Minibinder variants against a DUF4154 domain-containing protein

The target is a DUF4154 domain-containing protein from Gammaproteobacteria.

Target sequence: MVMFSLFAMTTSAAQDSELEAALLKTVFIYNFAKFTRWPENQPKTIQDALTICSIGEDNLTNNLPKLAGRVLRGKPIKIVKVNDESDLSICHVLYLAESTQSRIQEVLQSIKMKPVLTISEMDRFSQYGGMIELTQDRDKLRFIINLNNTQSSGLRLSSRLLDLATIINDEAEQ

Starting binder sequence: PNHTAEAFKRIGTMDLKEAKKFLKKAKKKLKEGKLNKDEEEAVKIQIEIAKQFIKYFKGGITAKEYIDVVMKLDDEEN

Backbone model:
């Protein structure tokens, strides 16, 4: 009985920790949007909402609806589940779950140079055309930002956000 | 001003040792009394978020409880 108790407690604790981290990461996506400026002469700048899109499913995407209706830049946040056949240009922010990895090239190509802030936990996301790669270094949350990808899309990221990130300037290897 | 968002993202990248050190420095800065009104507001927000983050990190509160504090401060600031 002690063995089963220890096993169940370890499994539950690890699962709870992953769920806890996912909630914090969801709020970081909201925070990234606060420190991003989209170019003005775009159809999305006249939209009624700031649209956060997600492709795929994970614990982070399950938390995204908690942001709905919060006001950012005078507009309420709208959460939209999309796929690679959707018109992704409506998105201010696009989060890509790791389950989307097999489709990443197609997705990123469809919005190349468009002002859509792309965020993912995928390994090498920032090297394959992504903008913000979330990683974890032991107990610390880390951000890798590909500055060339963000600037070529017309997005402006605040220096206060960039100061907390590992910056890479490499062109996308696609 | 985005003092809450600034504090949240800065503190959220720390480990426990860094957060404790940051909290100590922020409290000292406030006590010294050389801050203008906006700077004082920013430091008070930093102290509150750092305190709650440390409690979260130690298992004293949940992520939801921590985020509820952050979002309340964000709402009050805006």
């Amino acid at each position: 009985m002690v063995m089963f108790s220890l096993f169940a407690m370890t499994t539950s604790a690890a699962q709870d920790s992953e769920l806890e981290a996912a909630l914090l990461k969801t709020v970081f996506i909201y925070n990234f949007a606060k420190f991003t400026r989209w170019p003005e002469n775009q159809p999305k700048t006249i939209q009624d909402a700031l649209t956060i899109c997600s492709i795929g499913e994970d614990n982070l995407t399950n938390n995204l609806p908690k942001l709905a209706g919060r006001v950012l830049r005078g507009k309420p946040i709208k959460i939209v589940k999309v796929n690679d056949e959707s018109d992704l240009s409506i998105c201010h922010v696009l989060y890509l779950a790791e389950s989307t990895q097999s489709r990443i090239q197609e997705v990123l190509q469809s919005i190349k140079m468009k002002p859509v802030l792309t965020i993912s936990e995928m390994d090498r996301f920032s090297q394959y055309g992504g903008m913000i790669e979330l990683t974890q270094d032991r107990d610390k949350l880390r951000f890798i930002i590909n500055l060339n990808n963000t600037q070529s899309s017309g997005l402006r990221l605040s220096s206060r956000l960039l100061d907390l990130a590992t910056i890479i300037n490499d062109e996308a290897e696609q | 001003p985005n003092h809450t968002a600034e504090a949240f993202k800065r503190i959220g990248t720390m480990d426990l040792k860094e957060a404790k050190k940051f909290l100590k420095k922020a409290k000292k800065k406030l006590k010294e009394g050389k801050l203008n009104k906006d700077e004082e507001e920013a430091v008070k927000i930093q102290i509150e978020i750092a305190k709650q983050f440390i409690k979260y990190f130690k298992g004293g509160i949940t992520a939801k409880e921590y985020i509820d504090v952050v979002m309340k401060l964000d709402d009050e600031e805006n």

All structures and outcomes described here come from computation, not from experimental measurement.

The first mutant combines R10V and F57Y. In the starting binder, Arg10 on helix 1 rests against target Leu164, and Phe57 on helix 3 against target Asp139. Modeling suggests that the pair greatly loosens binding. No reliable bound arrangement emerges, so neither mutation can be singled out, and the starting design remains the current lead.

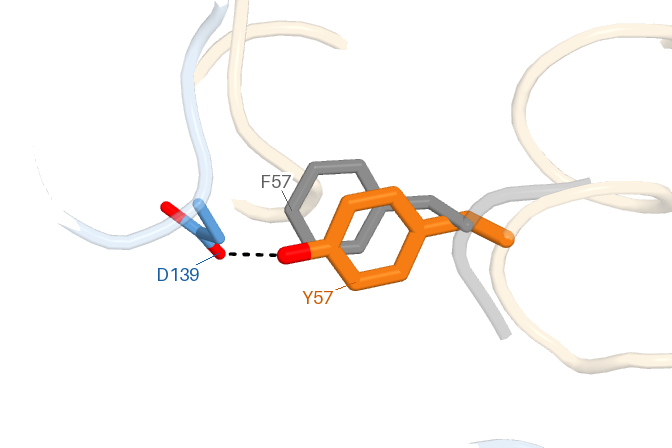
F57Y is shown near target Asp139, with the old side chain gray, the new one orange and the target blue. In every panel, a dashed line is a polar contact in that particular model; the discussion ignores those that don't recur across predictions.

The next mutant carries E6W and D15N. Binder Glu6 on helix 1 touches target Phe35 and forms a salt bridge with target Arg160, while binder loop residue Asp15 meets target Lys140. With both mutations, predicted binding improves, and this becomes the current lead. Trp6 lies against Arg160, and Asn15 touches target Asp139 as well as Lys140. Binder Lys9 and Thr13 gain target Phe32 and Leu141, respectively, while binder Phe8 loses target Asn31. An indole can stack on arginine, and a neutral amide avoids repelling Asp139, so either change could be responsible.

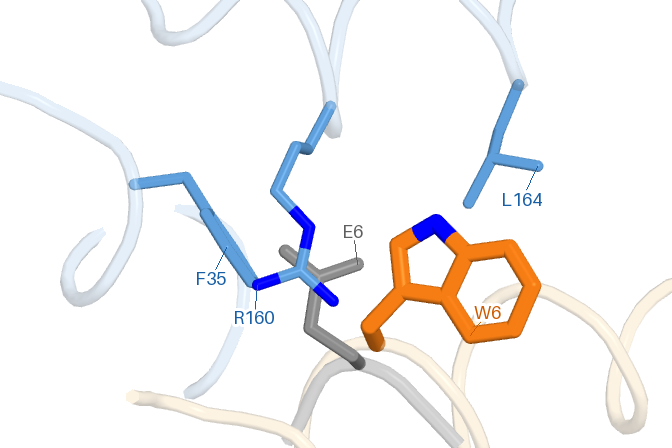
E6W is shown with target Phe35, Arg160 and Leu164.

E18Q neutralizes binder Glu18 on helix 2, which forms a salt bridge with target Lys140. This mutant is predicted to perform far worse than the current lead. Gln18 only grazes the lysine. Because glutamine is nearly the same shape as glutamate, the missing charge is the likely cause.

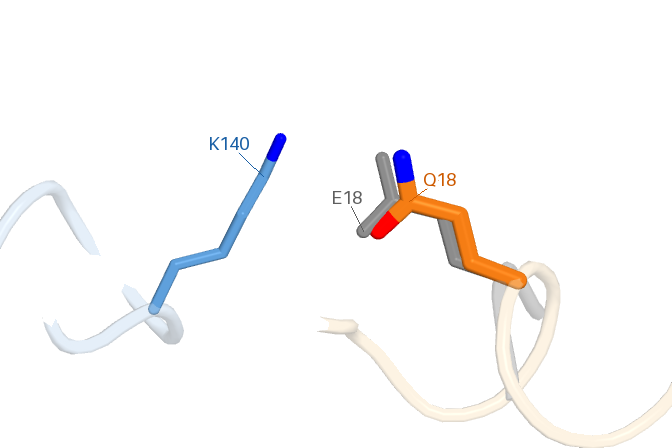
E18Q is shown beside target Lys140.

A63S and D74L both alter binder helix 4. Ala63 touches target Glu20 and makes a backbone hydrogen bond to it, while Asp74 hydrogen-bonds to target Tyr30 and pairs with target Lys34 and Arg70. After these mutations, the binder is expected to show a large loss in affinity relative to the current lead. It cannot be placed on the target with confidence, and the two effects cannot be separated here.

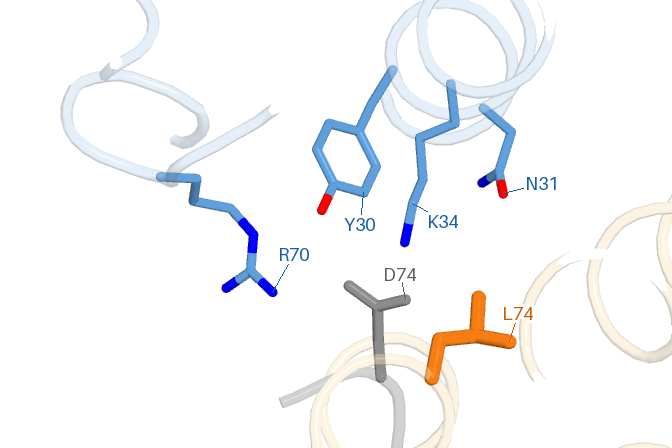
D74L is overlaid on the earlier design's pose, with target Tyr30, Asn31, Lys34 and Arg70.

A63F puts an aromatic ring in place of the binder's methyl group beside target Glu20. Modeling suggests that it sharply loosens binding versus the current lead. No dependable complex results, possibly because helix 4 approaches the target too closely here to admit a ring.

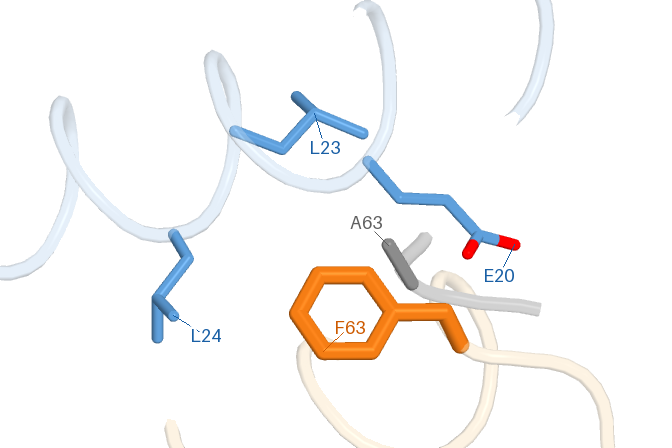
A63F is shown with target Glu20, Leu23 and Leu24.

K64M replaces binder Lys64 on helix 4, which only brushes target Leu23. With this mutation, predicted binding weakens greatly, and the binder's position becomes uncertain. So light a contact does not explain so large an effect.

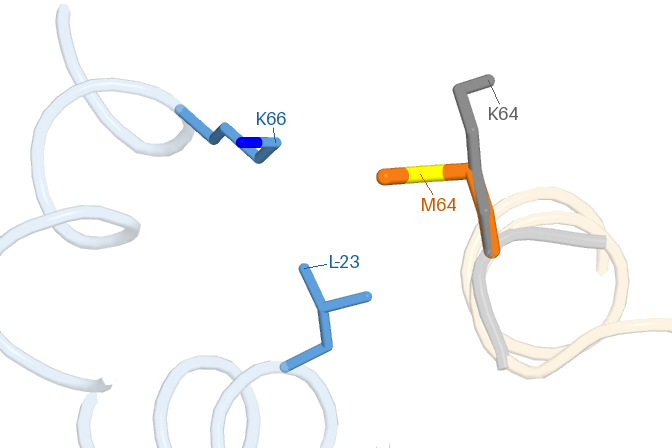
K64M is shown with target Leu23 and Lys66.

D75K reverses the charge of binder Asp75 on helix 4, a salt-bridge partner of target Arg70. The mutant is computed to perform far worse than the current lead. It finds no convincing fit, probably because attraction to the arginine has turned into repulsion.

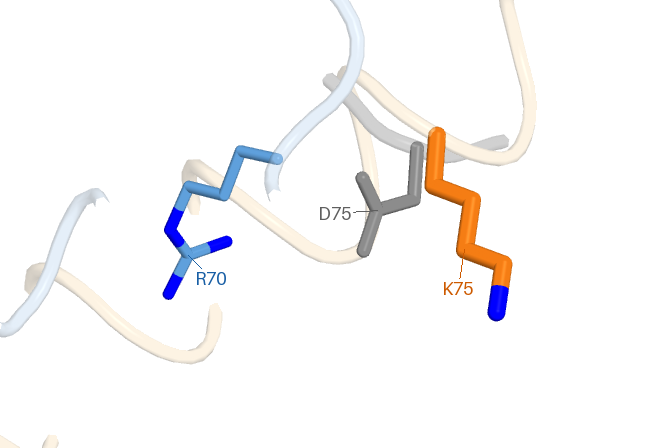
D75K is shown beside target Arg70.

D74L, now alone, removes the binder carboxylate that engages target Tyr30, Lys34 and Arg70. Afterward, predicted affinity falls far below that of the current lead, and the binding geometry is unresolved. Leucine can supply neither the hydrogen bond nor the salt bridges, which likely explains the loss. This mutation would suffice to account for the earlier result with A63S, whose own effect remains unknown.

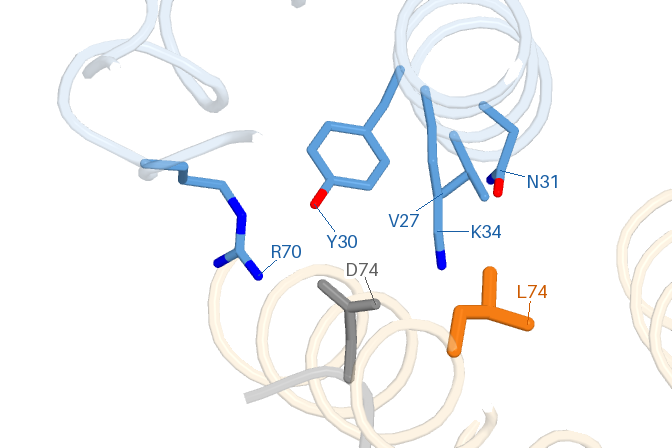
D74L is shown with target Val27, Tyr30, Asn31, Lys34 and Arg70.

W6E returns binder Trp6, which lies on target Arg160, to glutamate, while V69F enlarges a helix 4 residue with no lasting target contact. The modeled complex suggests much looser binding than for the current lead. Glu6 recovers target Phe35 and the Arg160 salt bridge, and Phe69 stays unengaged. However, binder Lys9 loses target Asn31 and Phe32, and binder Thr13 loses target Leu141. Trp6 may therefore help seat helix 1, although Phe69 could also disturb the binder's fold.

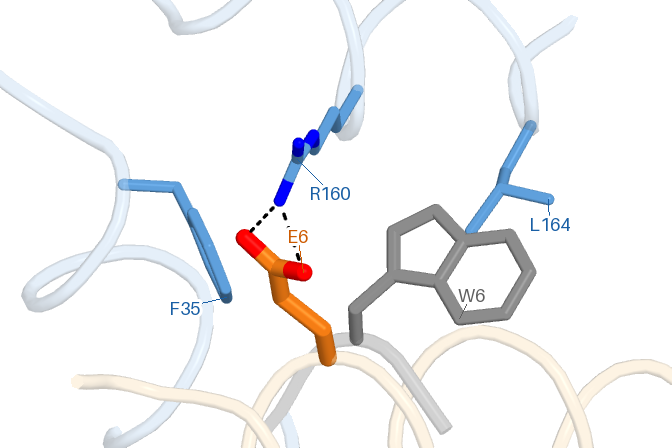
W6E is shown with target Phe35, Arg160 and Leu164.

I67Y changes binder Ile67 on helix 4, which sits against target Leu23, Leu24 and Val27. With tyrosine, predicted binding improves, and the mutant becomes the current lead. Tyr67 keeps Leu23 and Val27, while binder Phe8 and Ala63 take over Leu24. Binder Ala5 gains target Asn31, and binder Thr13 loses target Phe28. The broad ring may cover this hydrophobic stretch of helix better and let its neighbors settle.

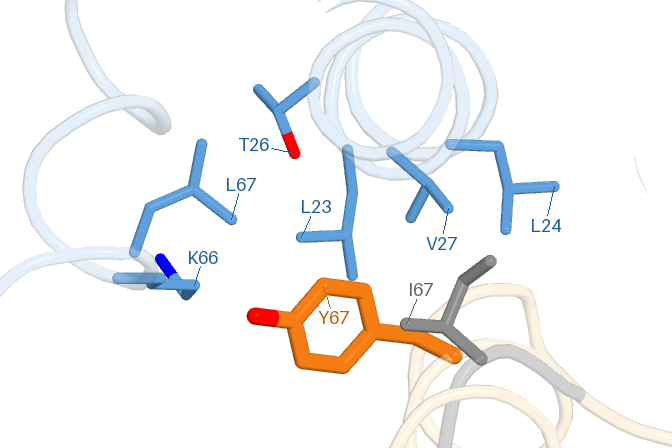
I67Y is shown with target Leu23, Leu24, Thr26, Val27, Lys66 and Leu67.

F8S and M71I come together. Binder Phe8 on helix 1 covers target Leu24, Val27 and Phe28, and binder Met71 on helix 4 meets target Val27, Tyr30 and Arg70. The mutant is predicted to fare far worse than the current lead and has no well-defined placement. Serine probably leaves a hydrophobic gap, and branched isoleucine may fit less well than flexible methionine, but neither is tested alone.

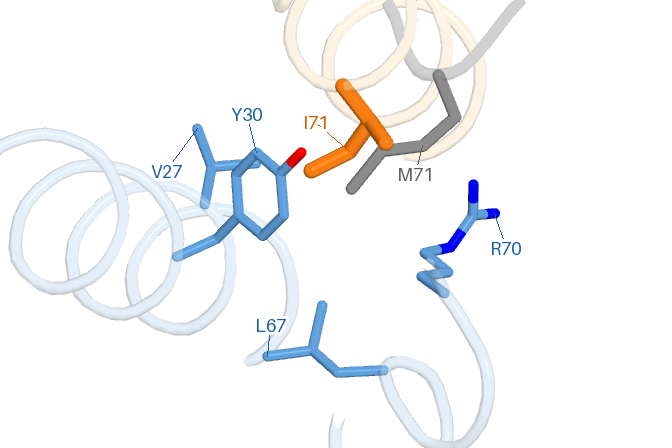
M71I is shown with target Val27, Tyr30, Leu67 and Arg70.

A63T alters binder Ala63, which now touches target Leu24 as well as Glu20. After this mutation, the binder is expected to have much less affinity than the current lead. No trustworthy complex emerges. Taken with A63F, this suggests there is little room beyond a methyl group.

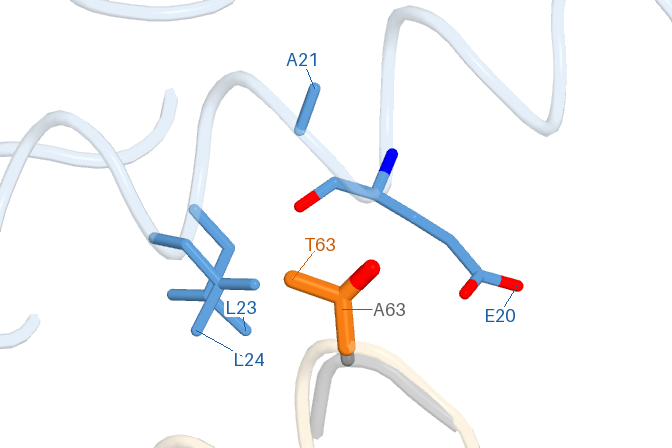
A63T is overlaid on the earlier design's pose, with target Glu20, Ala21, Leu23 and Leu24.

A5L and R10S both fall on binder helix 1. Ala5 touches target Asn31 and Phe35, with a backbone hydrogen bond to the former, and Arg10 leans on target Leu164. Modeling suggests that the pair greatly loosens binding versus the current lead, leaving the binder's orientation unclear. Crowding at position 5 or lost packing at position 10 could each contribute.

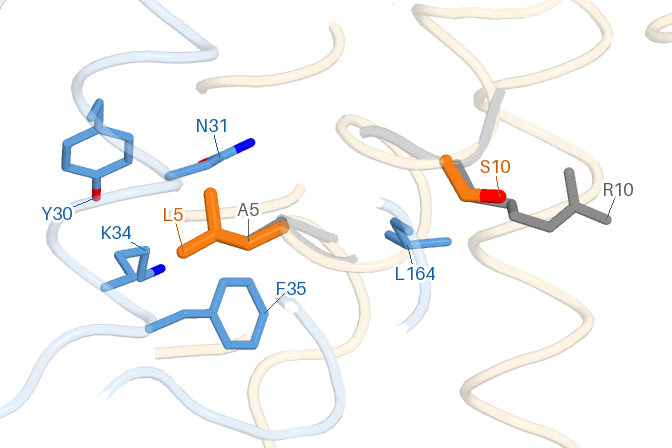
A5L and R10S are overlaid on the earlier design's pose, with target Tyr30, Asn31, Lys34, Phe35 and Leu164.

K9L replaces binder Lys9 on helix 1, which lies among target Phe28, Asn31, Phe32, Phe35, Leu161 and Leu164. With leucine, predicted binding improves, and this mutant becomes the current lead. Leu9 keeps the phenylalanines and Asn31 but no longer reaches the target leucines. The gain probably comes from filling a largely nonpolar pocket without the cost of burying a charge.

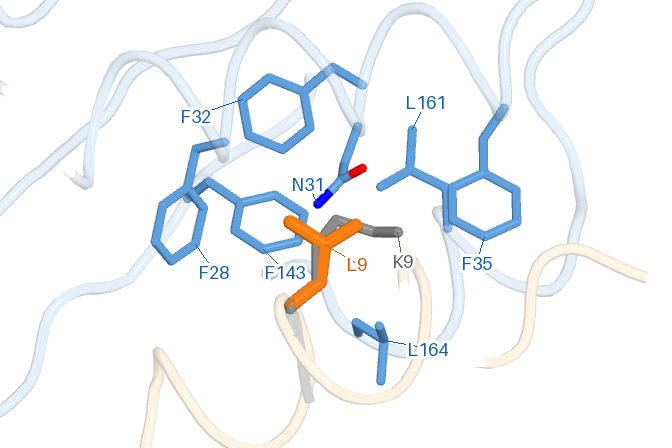
K9L is shown with target Phe28, Asn31, Phe32, Phe35, Phe143, Leu161 and Leu164.

P1D changes the binder's N-terminal Pro1, whose backbone hydrogen-bonds to target Arg160. The mutant is predicted to perform on par with the current lead and is not carried forward. Asp1 makes no persistent target contact, so that hydrogen bond appears dispensable.

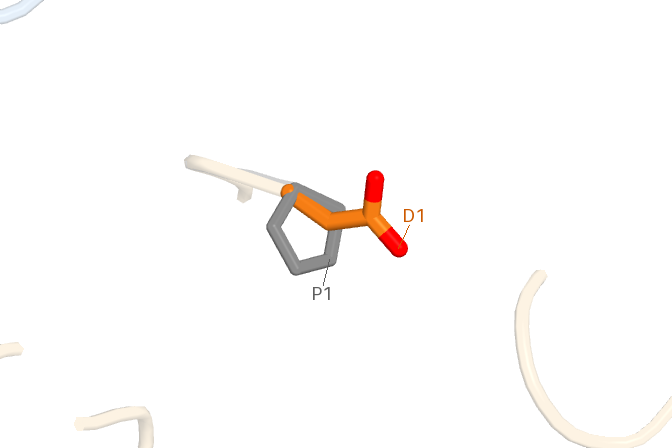
P1D is shown with no target residue close enough to draw.

Y56K replaces binder Tyr56 on helix 3, which rests on target Leu24. After the change, expected affinity roughly matches that of the current lead, which is retained. Lys56 still touches Leu24, presumably through its aliphatic stem. The backbone hydrogen bond from binder Ala63 to target Glu20 disappears at no evident cost.

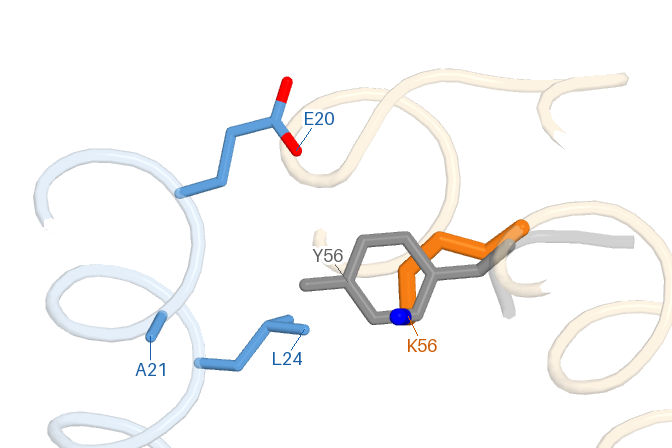
Y56K is shown with target Glu20, Ala21 and Leu24.

L9I is paired with M14K. Binder Leu9 occupies the phenylalanine pocket, and binder loop residue Met14 only skims target Asp139 and Lys140. The modeled complex suggests essentially unchanged binding, so the current lead stays. Ile9 keeps the leucine's contacts and adds target Phe143 and Leu164, Lys14 remains peripheral, and the Ala63 hydrogen bond is again lost. The pocket seems to accept either isomer, unless the mutations offset each other.

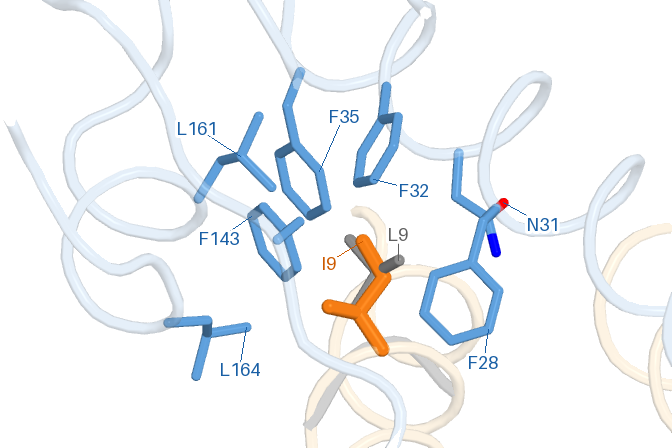
L9I is shown with target Phe28, Asn31, Phe32, Phe35, Phe143, Leu161 and Leu164.

A5L and L9M change binder Ala5, beside target Asn31 and Phe35, and binder Leu9 in the adjoining pocket. With both, predicted binding weakens relative to the current lead. Leu5 keeps Asn31 but trades Phe35 for target Tyr30 and Lys34, while Met9 extends to target Phe143, Leu161 and Leu164. Binder Asn2 gains target Lys34, but binder Pro1 and Ala63 lose their backbone hydrogen bonds, and binder Asp74 no longer packs against Tyr30. Added bulk at either position may shift the binder enough to outweigh the new contacts.

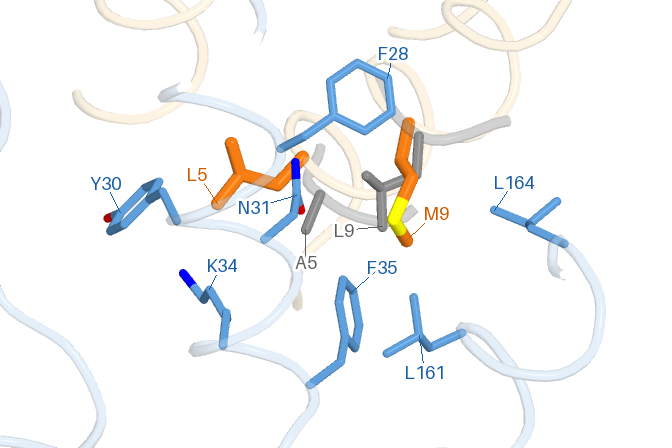
A5L and L9M are shown with target Phe28, Tyr30, Asn31, Lys34, Phe35, Leu161 and Leu164.

The best design overall carries E6W, D15N, I67Y and K9L. It has a confidently modeled interface and is predicted to bind far better than the starting design.

Final binder sequence: PNHTAWAFLRIGTMNLKEAKKFLKKAKKKLKEGKLNKDEEEAVKIQIEIAKQFIKYFKGGITAKEYYDVVMKLDDEEN

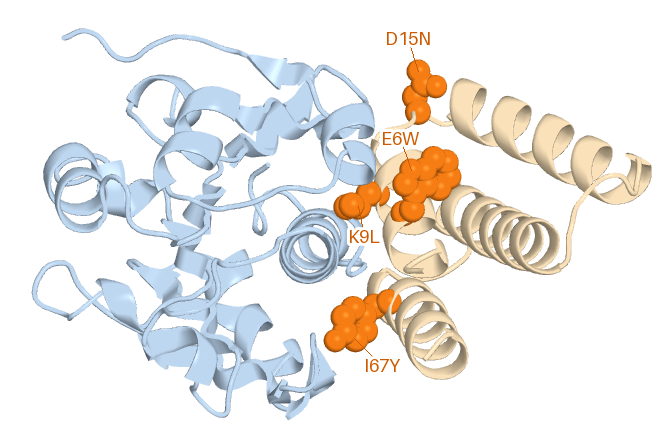
The final complex shows the target in pale blue and the binder in pale orange, with side chains that differ from the start as orange spheres.

Against this target, the predictions favor a hydrophobic center on binder helices 1 and 4, flanked by acidic side chains. Position 9 suits leucine, or perhaps isoleucine, among target Phe28, Phe32 and Phe35, and position 67 prefers tyrosine to isoleucine over target Leu23 and Val27. Binder Phe8 and Met71 complete that surface, and Trp6 with Asn15 is favored nearby, though each pair is supported only jointly. Binder Glu18 should keep its charge opposite target Lys140, as should binder Asp74 opposite target Lys34 and Arg70, and binder Asp75 opposite Arg70.

The predictions also favor keeping binder Ala63 and Lys64 and, less certainly, Ala5 and Arg10, while positions 1, 56 and probably 14 tolerate the changes tried. They argue against neutralizing or reversing those acidic residues, enlarging position 63, placing a charge in the phenylalanine pocket, or adding bulk simply to reach more of the target.